Substitutions in a minibinder against a bacterial HEPN domain-containing protein

A cysteine, the only one in the target sequence, lies at one end of a mostly helical site where hydrophobic side chains mix with charged ones. The target is a bacterial HEPN domain-containing protein, and the 70-residue binder meets it with its second and third helices.

Target sequence: MSLSDWLEQGWLVKRRPDRREIRELLGIADRGINDAQAKGISTDTRLILAYNAALQLAIAALAATGYRVLHEAHHYRAIQSLAFTINASADLVDQLDSFRKKRNISDYERAGTVSEHEAEEMLICAKALRETVIVWLKTNHTELV

Starting binder: MRTLEEFAASLPNLLQVLAFNYVKAFRQGQRGSYRDYREALKKVIRESGLPNPEEIVRELDAAQDRDARQ

Predicted starting complex, target first:
């Protein structure tokens, strides 16, 4: 399937890429990564901040291609769209989807606490994703960076 | 001695998206982008708490140097 197929399915809307919007999304992601490295925060908070940064990066890459996710299931679809934007592997997408489920408040309240290892893995993933998206934008959407 | 592709595949899954994009750009002669991906990959290797990050960076450079001589 392609992003245009997702548009036909009603999962996306078209919207013209806007450099200011891309910079804002990247800025939100950067603040989240920085905050996730703060001392004295809980491991749950670290996971949430790192996950939200990864989500913003996925949304930024998708926005650069001219699409936005619709409100229903937008976390899920933004993460899945990484396969079509930066050519994310199925393993990376599956790992991000696992973190999305852990971030879910109802699952979190029933499933118990996030481990320190899981929070660190999410942070590493967010940092790697940030670098990938930046270079991908410079290569494929130069006018937006 | 590993090829650049074999080196990229040996990295943790979290880093492979950077590594494969680097290798793709390198093979295609996309000058600005392969250098940017390489530096991004080195940065993440150093910042991610991997064991012996400077050894991994040296291996990356060595693999590129071997492939560049082809």
């Amino acid at each position: 399937m392609s992003l245009s197929d997702w548009l036909e399915q009603g999962w996306l809307v078209k919207r013209r890429p806007d450099r200011r919007e891309i910079r804002e999304l990247l800025g939100i992601a950067d603040r989240g990564i920085n905050d996730a490295q703060a001392k004295g925060i809980s491991t749950d908070t670290r996971l949430i901040l790192a996950y939200n940064a990864a989500l913003q990066l996925a949304i930024a890459a998708l926005a650069a291609t001219g699409y936005r996710v619709l409100h229903e299931a937008h976390h899920y679809r933004a993460i899945q769209s990484l396969a079509f934007t930066i050519n994310a592997s199925a393993d990376l997408v599956d790992q991000l989807d696992s973190f999305r489920k852990k971030r879910n408040i109802s699952d979190y309240e029933r499933a118990g606490t996030v481990s320190e290892h899981e929070a660190e893995e999410m942070l590493i993933c967010a940092k790697a994703l940030r670098e990938t998206v930046i270079v991908w934008l410079k290569t494929n959407h130069t006018e937006l960076v | 001695m590993r090829t650049l592709e074999e080196f990229a595949a040996s990295l943790p899954n979290l880093l492979q998206v950077l590594a494969f994009n680097y290798v793709k750009a390198f093979r295609q002669g996309q000058r600005g982008s392969y250098r940017d991906y390489r530096e991004a990959l080195k940065k993440v290797i150093r910042e991610s708490g991997l064991p012996n990050p400077e050894e991994i960076v040296r291996e990356l450079d060595a693999a590129q140097d071997r492939d560049a001589r082809q």

Every structure here, and every gain or loss in binding, is a computed estimate rather than a measurement. Each step modifies the working design, meaning the best so far. Residues cited with numbers up to 70 are the binder's, and higher numbers are the target's.

Step 1. With A40H and K43Y, predicted association is strongly disfavored relative to the start. Both original residues lie against target E131, and K43 forms a salt bridge with it. The variant cannot be placed reliably, but losing that charge pair while adding two rings is a plausible cause.

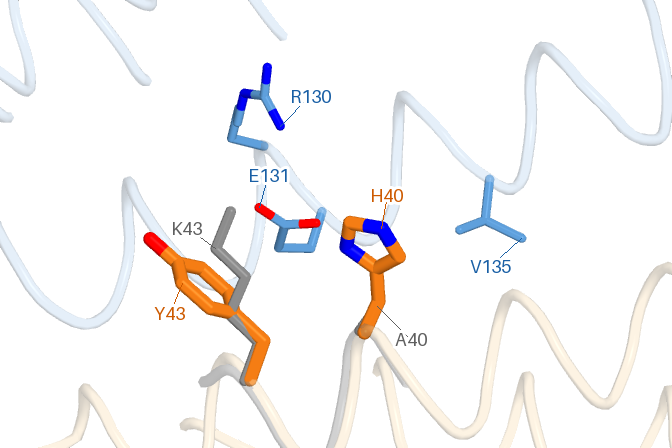
K43Y and A40H laid onto the earlier pose near target R130, E131 and V135, with old side chains gray, new ones orange and target residues blue. Each close-up shows one of several predicted models, with close polar atoms joined by dashes; the text counts only contacts that most of the models share.

Step 2. S33N with D36Y lowers predicted affinity. In the start, S33 touches target T139 and D36 rests on V135. No dependable model of the new complex emerges, so it is unclear which substitution does the harm.

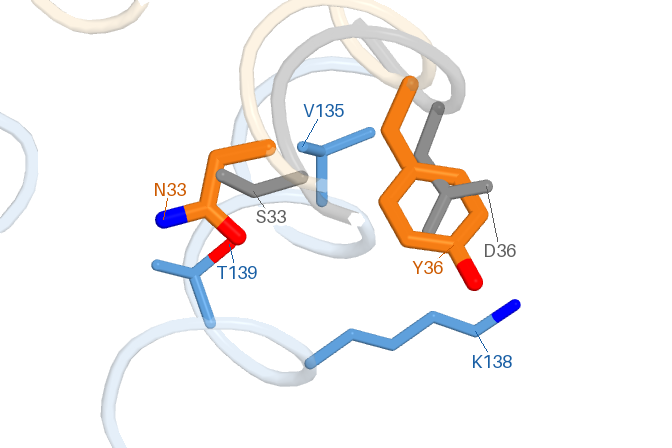
D36Y and S33N beside target V135, K138 and T139.

Step 3. The binder bearing V17I and Y37L is predicted to underperform the start. V17 sits against target L92 and T132, and Y37 covers V135. The new arrangement is uncertain, but both replacements are hydrophobic, which suggests that shape matters too.

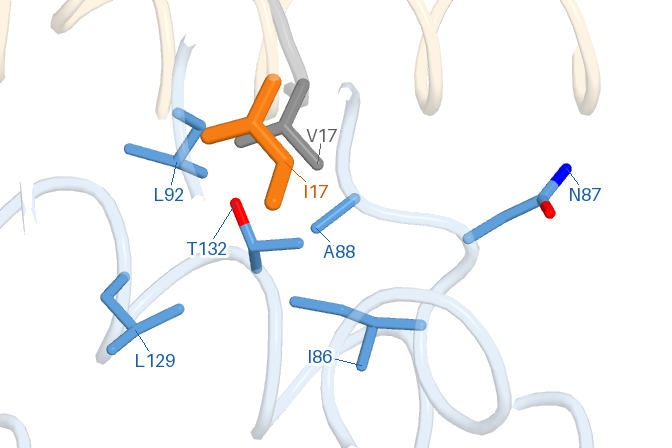
V17I among target I86, A88, L92 and T132.

Step 4. The F7L and V44I variant shows better predicted binding and becomes the working design. I44 keeps the valine's contacts with target A128 and E131 and also reaches K127, while position 7 has no steady contact either way. Binder N21 gains a hydrogen bond to the I86 backbone, and K43 eases away from the like-charged R130. Isoleucine's extra carbon may fill the interface better, though an indirect effect of F7L cannot be excluded.

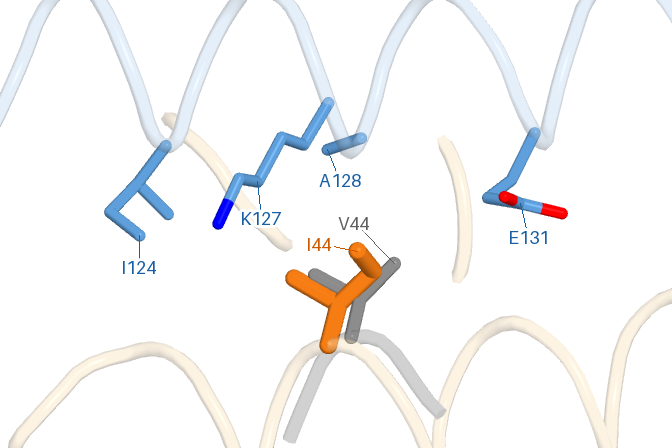
V44I beside target I124, K127, A128 and E131.

Step 5. Modelled binding with N13H and L14A far surpasses that of the working design, and both are kept. L14 touches target Q95, E121 and C125, whereas A14 settles against I124 and C125. Position 13 only grazes the target before and after. A small side chain near the cysteine may let helix 2 seat better, but the two effects are not separated.

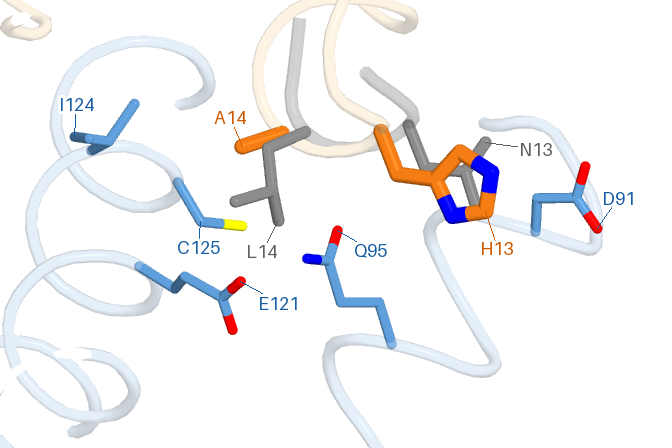
L14A and N13H near target D91, Q95, E121, I124 and C125.

Step 6. Should V17I and K43V be adopted, the target is expected to be held much more weakly. I17 keeps the contacts with target L92 and T132, but V43 loses the E131 salt bridge and finds no steady partner. That loss is the likelier cause, and a new bridge from binder E47 to K127 does not rescue the variant.

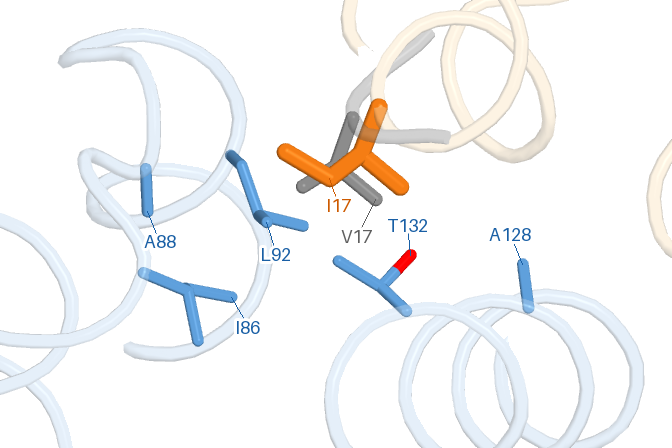
V17I with target I86, A88, L92, A128 and T132.

Step 7. For the binder carrying A14Y and K43R, predicted association is disfavored. R43 preserves the bridge to target E131, and Y14 adds E121 to the contacts with I124 and C125, while binder S48 comes off I124. The ring may wedge the surfaces apart, although arginine could also contribute.

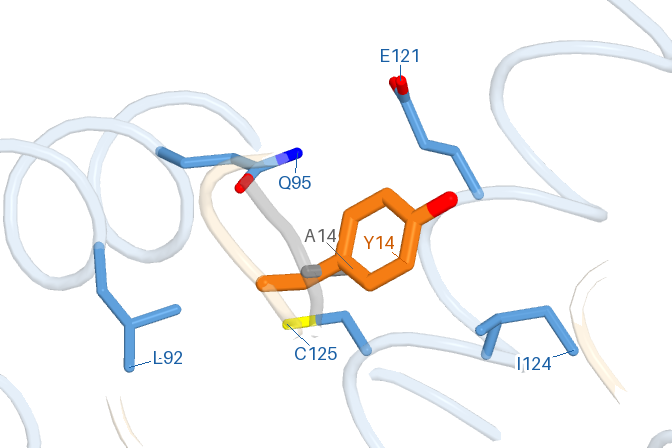
A14Y near target Q95, E121, I124 and C125.

Step 8. L15K with D36N sharply decreases computed affinity. L15 only brushes target I124 and A128, and D36 lies on V135. The variant has no trustworthy pose, so the cost of putting a charge beside those nonpolar residues is only a possible explanation.

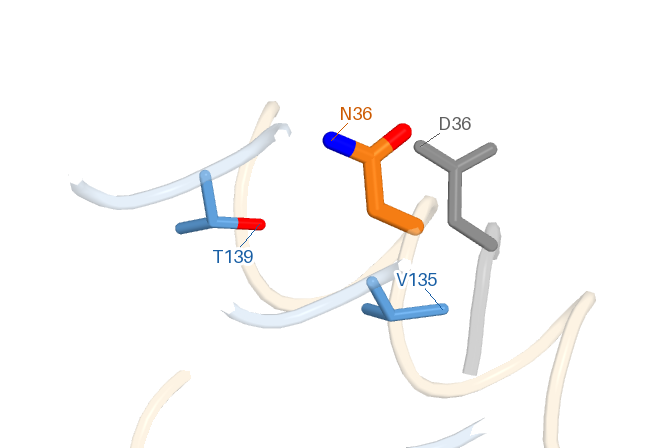
D36N beside target V135 and T139.

Step 9. The binder bearing Y37M and E47Y is predicted to underperform the working design by a wide margin. Y37 spans target T132 and V135, while E47 hardly reaches K127. The new contacts are unresolved, but flexible methionine may be a poor substitute for a broad, flat ring.

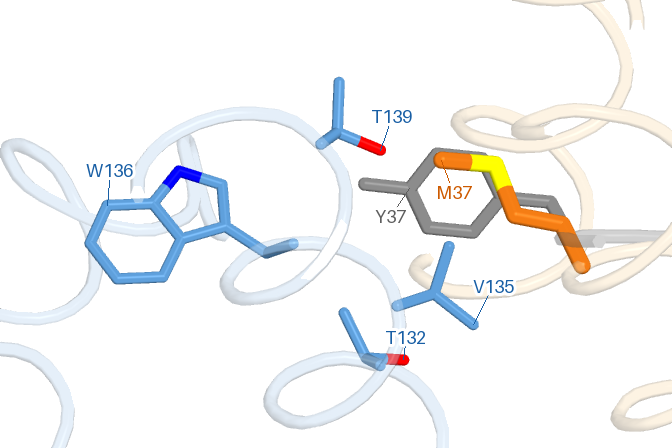
Y37M near target T132, V135, W136 and T139.

Step 10. The V17Q and Y37I variant shows much poorer predicted binding. Q17 touches target A88 and L92 and hydrogen-bonds to S89, yet both substituted positions lose T132. Binder S33 and D36 also lift off T139 and V135. The new polar bonds apparently do not repay the lost packing.

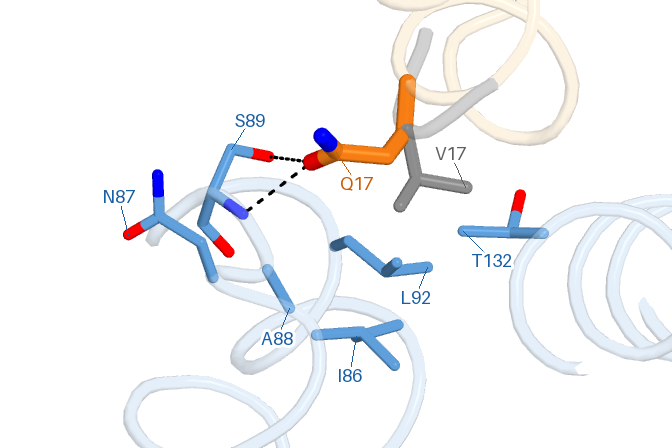
V17Q among target I86, A88, S89, L92 and T132.

Step 11. Modelled binding with K43I and S48E trails far behind the working design. Isoleucine cannot replace the salt bridge to target E131, and glutamate puts a larger, charged group where serine meets I124. Either could hurt, and the variant's placement is too uncertain to say more.

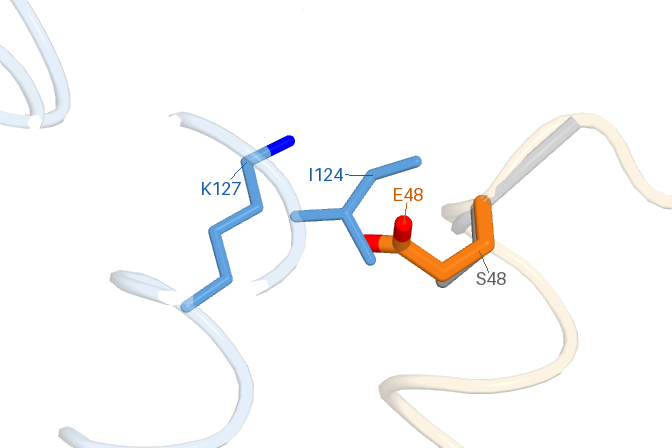
S48E laid onto the earlier pose beside target I124 and K127.

Step 12. With S33P and Y34T, the target is expected to be held more tightly, so both join the working design. P33 keeps the serine's contact with target T139, and position 34 has no steady contact before or after. Binder D36 gains a salt bridge to K138, and H13 now rests on D91. Proline often suits the first turn of a helix and may steady helix 3, though T34 could share the credit.

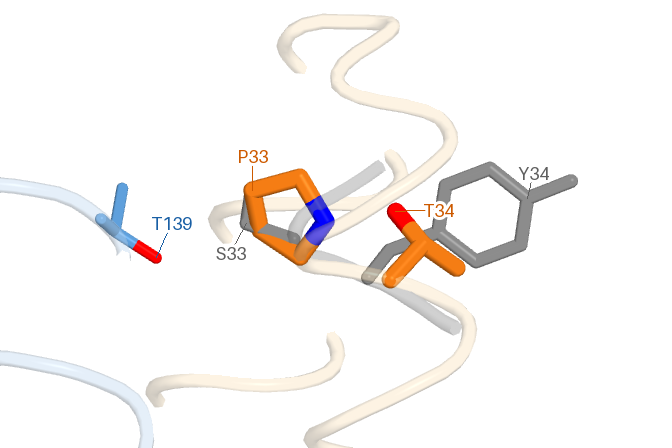
S33P and Y34T near target T139.

Step 13. For the binder carrying L18A and K24L, predicted association is strongly disfavored. L18 lies across target E131 and T132, whereas K24 just skims N87. No reliable complex is obtained, but trimming the leucine probably leaves a central gap.

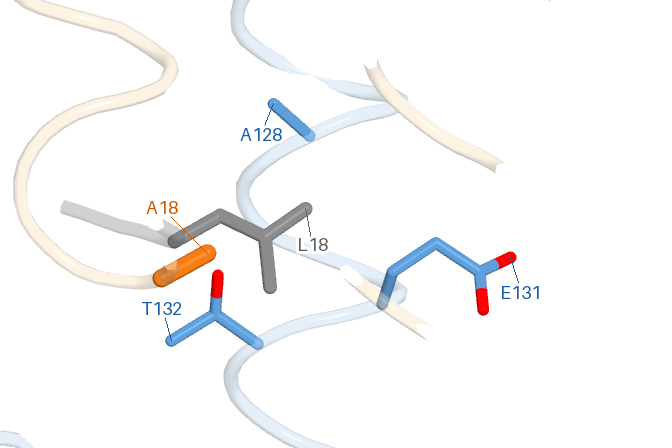
L18A facing target A128, E131 and T132.

Step 14. A14W with P33N greatly reduces computed affinity. W14 touches target I124 as well as C125, and N33 adds a hydrogen bond to the T139 contact, but the bridge from binder D36 to K138 disappears. Bulk near the cysteine, loss of the proline, or both may shift the fit.

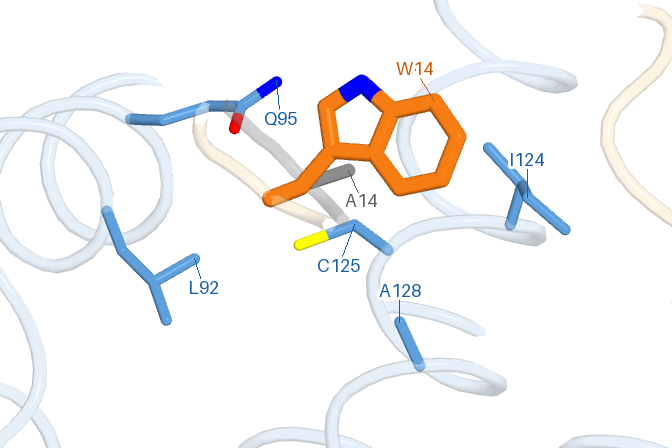
A14W among target L92, Q95, I124, C125 and A128.

Step 15. The binder bearing K24L and I44W is predicted to perform far below the working design. I44 fits against target K127, A128 and E131, where tryptophan is probably too large, though there is no firm pose to confirm it. K24L, at the rim near N87, also appears in step 13 and cannot be assumed harmless.

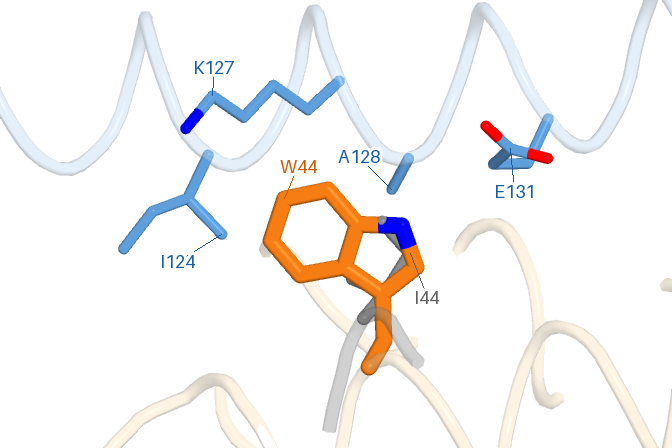
I44W beside target I124, K127, A128 and E131.

Step 16. The N21Q and P53A variant shows much poorer predicted binding. Q21 retains the hydrogen bond to the target's I86 backbone, position 53 makes no steady contact in either form, and binder L18 loses E131. These small contact changes do not explain so large a drop.

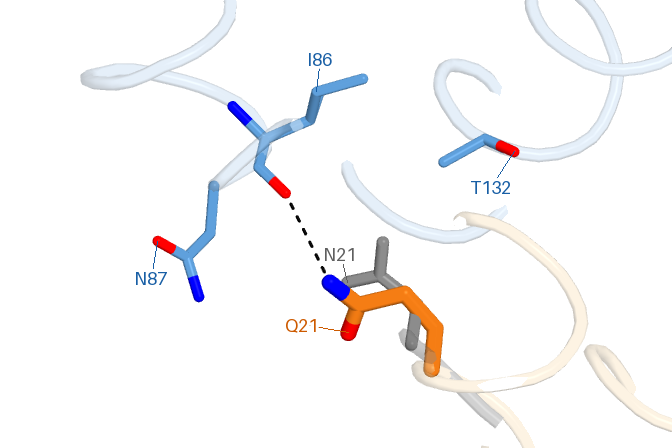
N21Q near target I86, N87 and T132.

Step 17. Modelled binding with A14M and N21E falls far short of the working design. M14 adds target I124 to the C125 contact, E21 loses the I86 hydrogen bond, and binder L18 slips off E131. Glutamate lacks asparagine's hydrogen-bond donor, which may compound the added bulk at position 14.

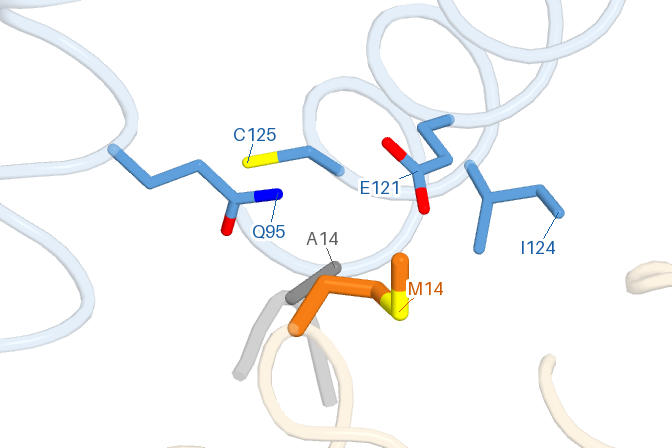
A14M near target Q95, E121, I124 and C125.

The best design overall comes from step 12. It carries F7L, N13H, L14A, S33P, Y34T and V44I, and is predicted to bind far better than the start, with a confidently modelled interface.

Final binder: MRTLEELAASLPHALQVLAFNYVKAFRQGQRGPTRDYREALKKIIRESGLPNPEEIVRELDAAQDRDARQ

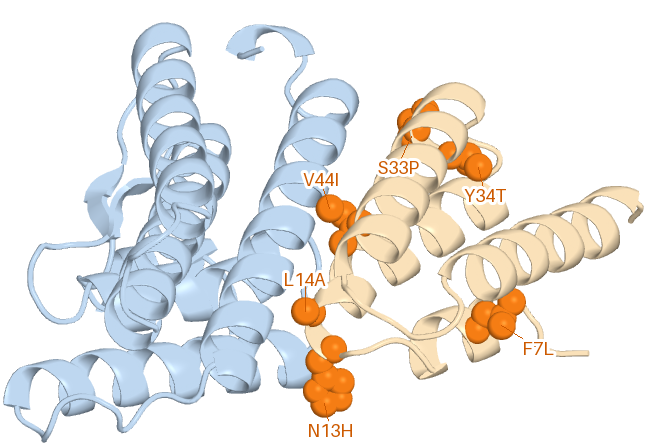
The final complex, with the target pale blue, the binder pale orange and side chains that differ from the start as orange spheres.

So what does this target want? On binder helix 2, the predictions favor a small residue at 14 against target C125, histidine at 13 beside D91, valine at 17 on I86 and L92, leucine at 18 across E131 and T132, and asparagine at 21 bonding to the I86 backbone. On helix 3, they favor proline at 33 by T139, tyrosine at 37 over T132 and V135, isoleucine at 44 by K127 and A128, and small residues at 40 and 48. Salt bridges from binder D36 to K138 and K43 to E131 complete the face.

Because the substitutions come in pairs, these individual preferences are inferences. The predictions argue against bulk at 14, tryptophan at 44, an uncharged residue at 43, and giving up L18, N21 or Y37. They also warn against chasing extra contacts, since several variants gain a hydrogen bond or salt bridge and are still predicted to bind more weakly.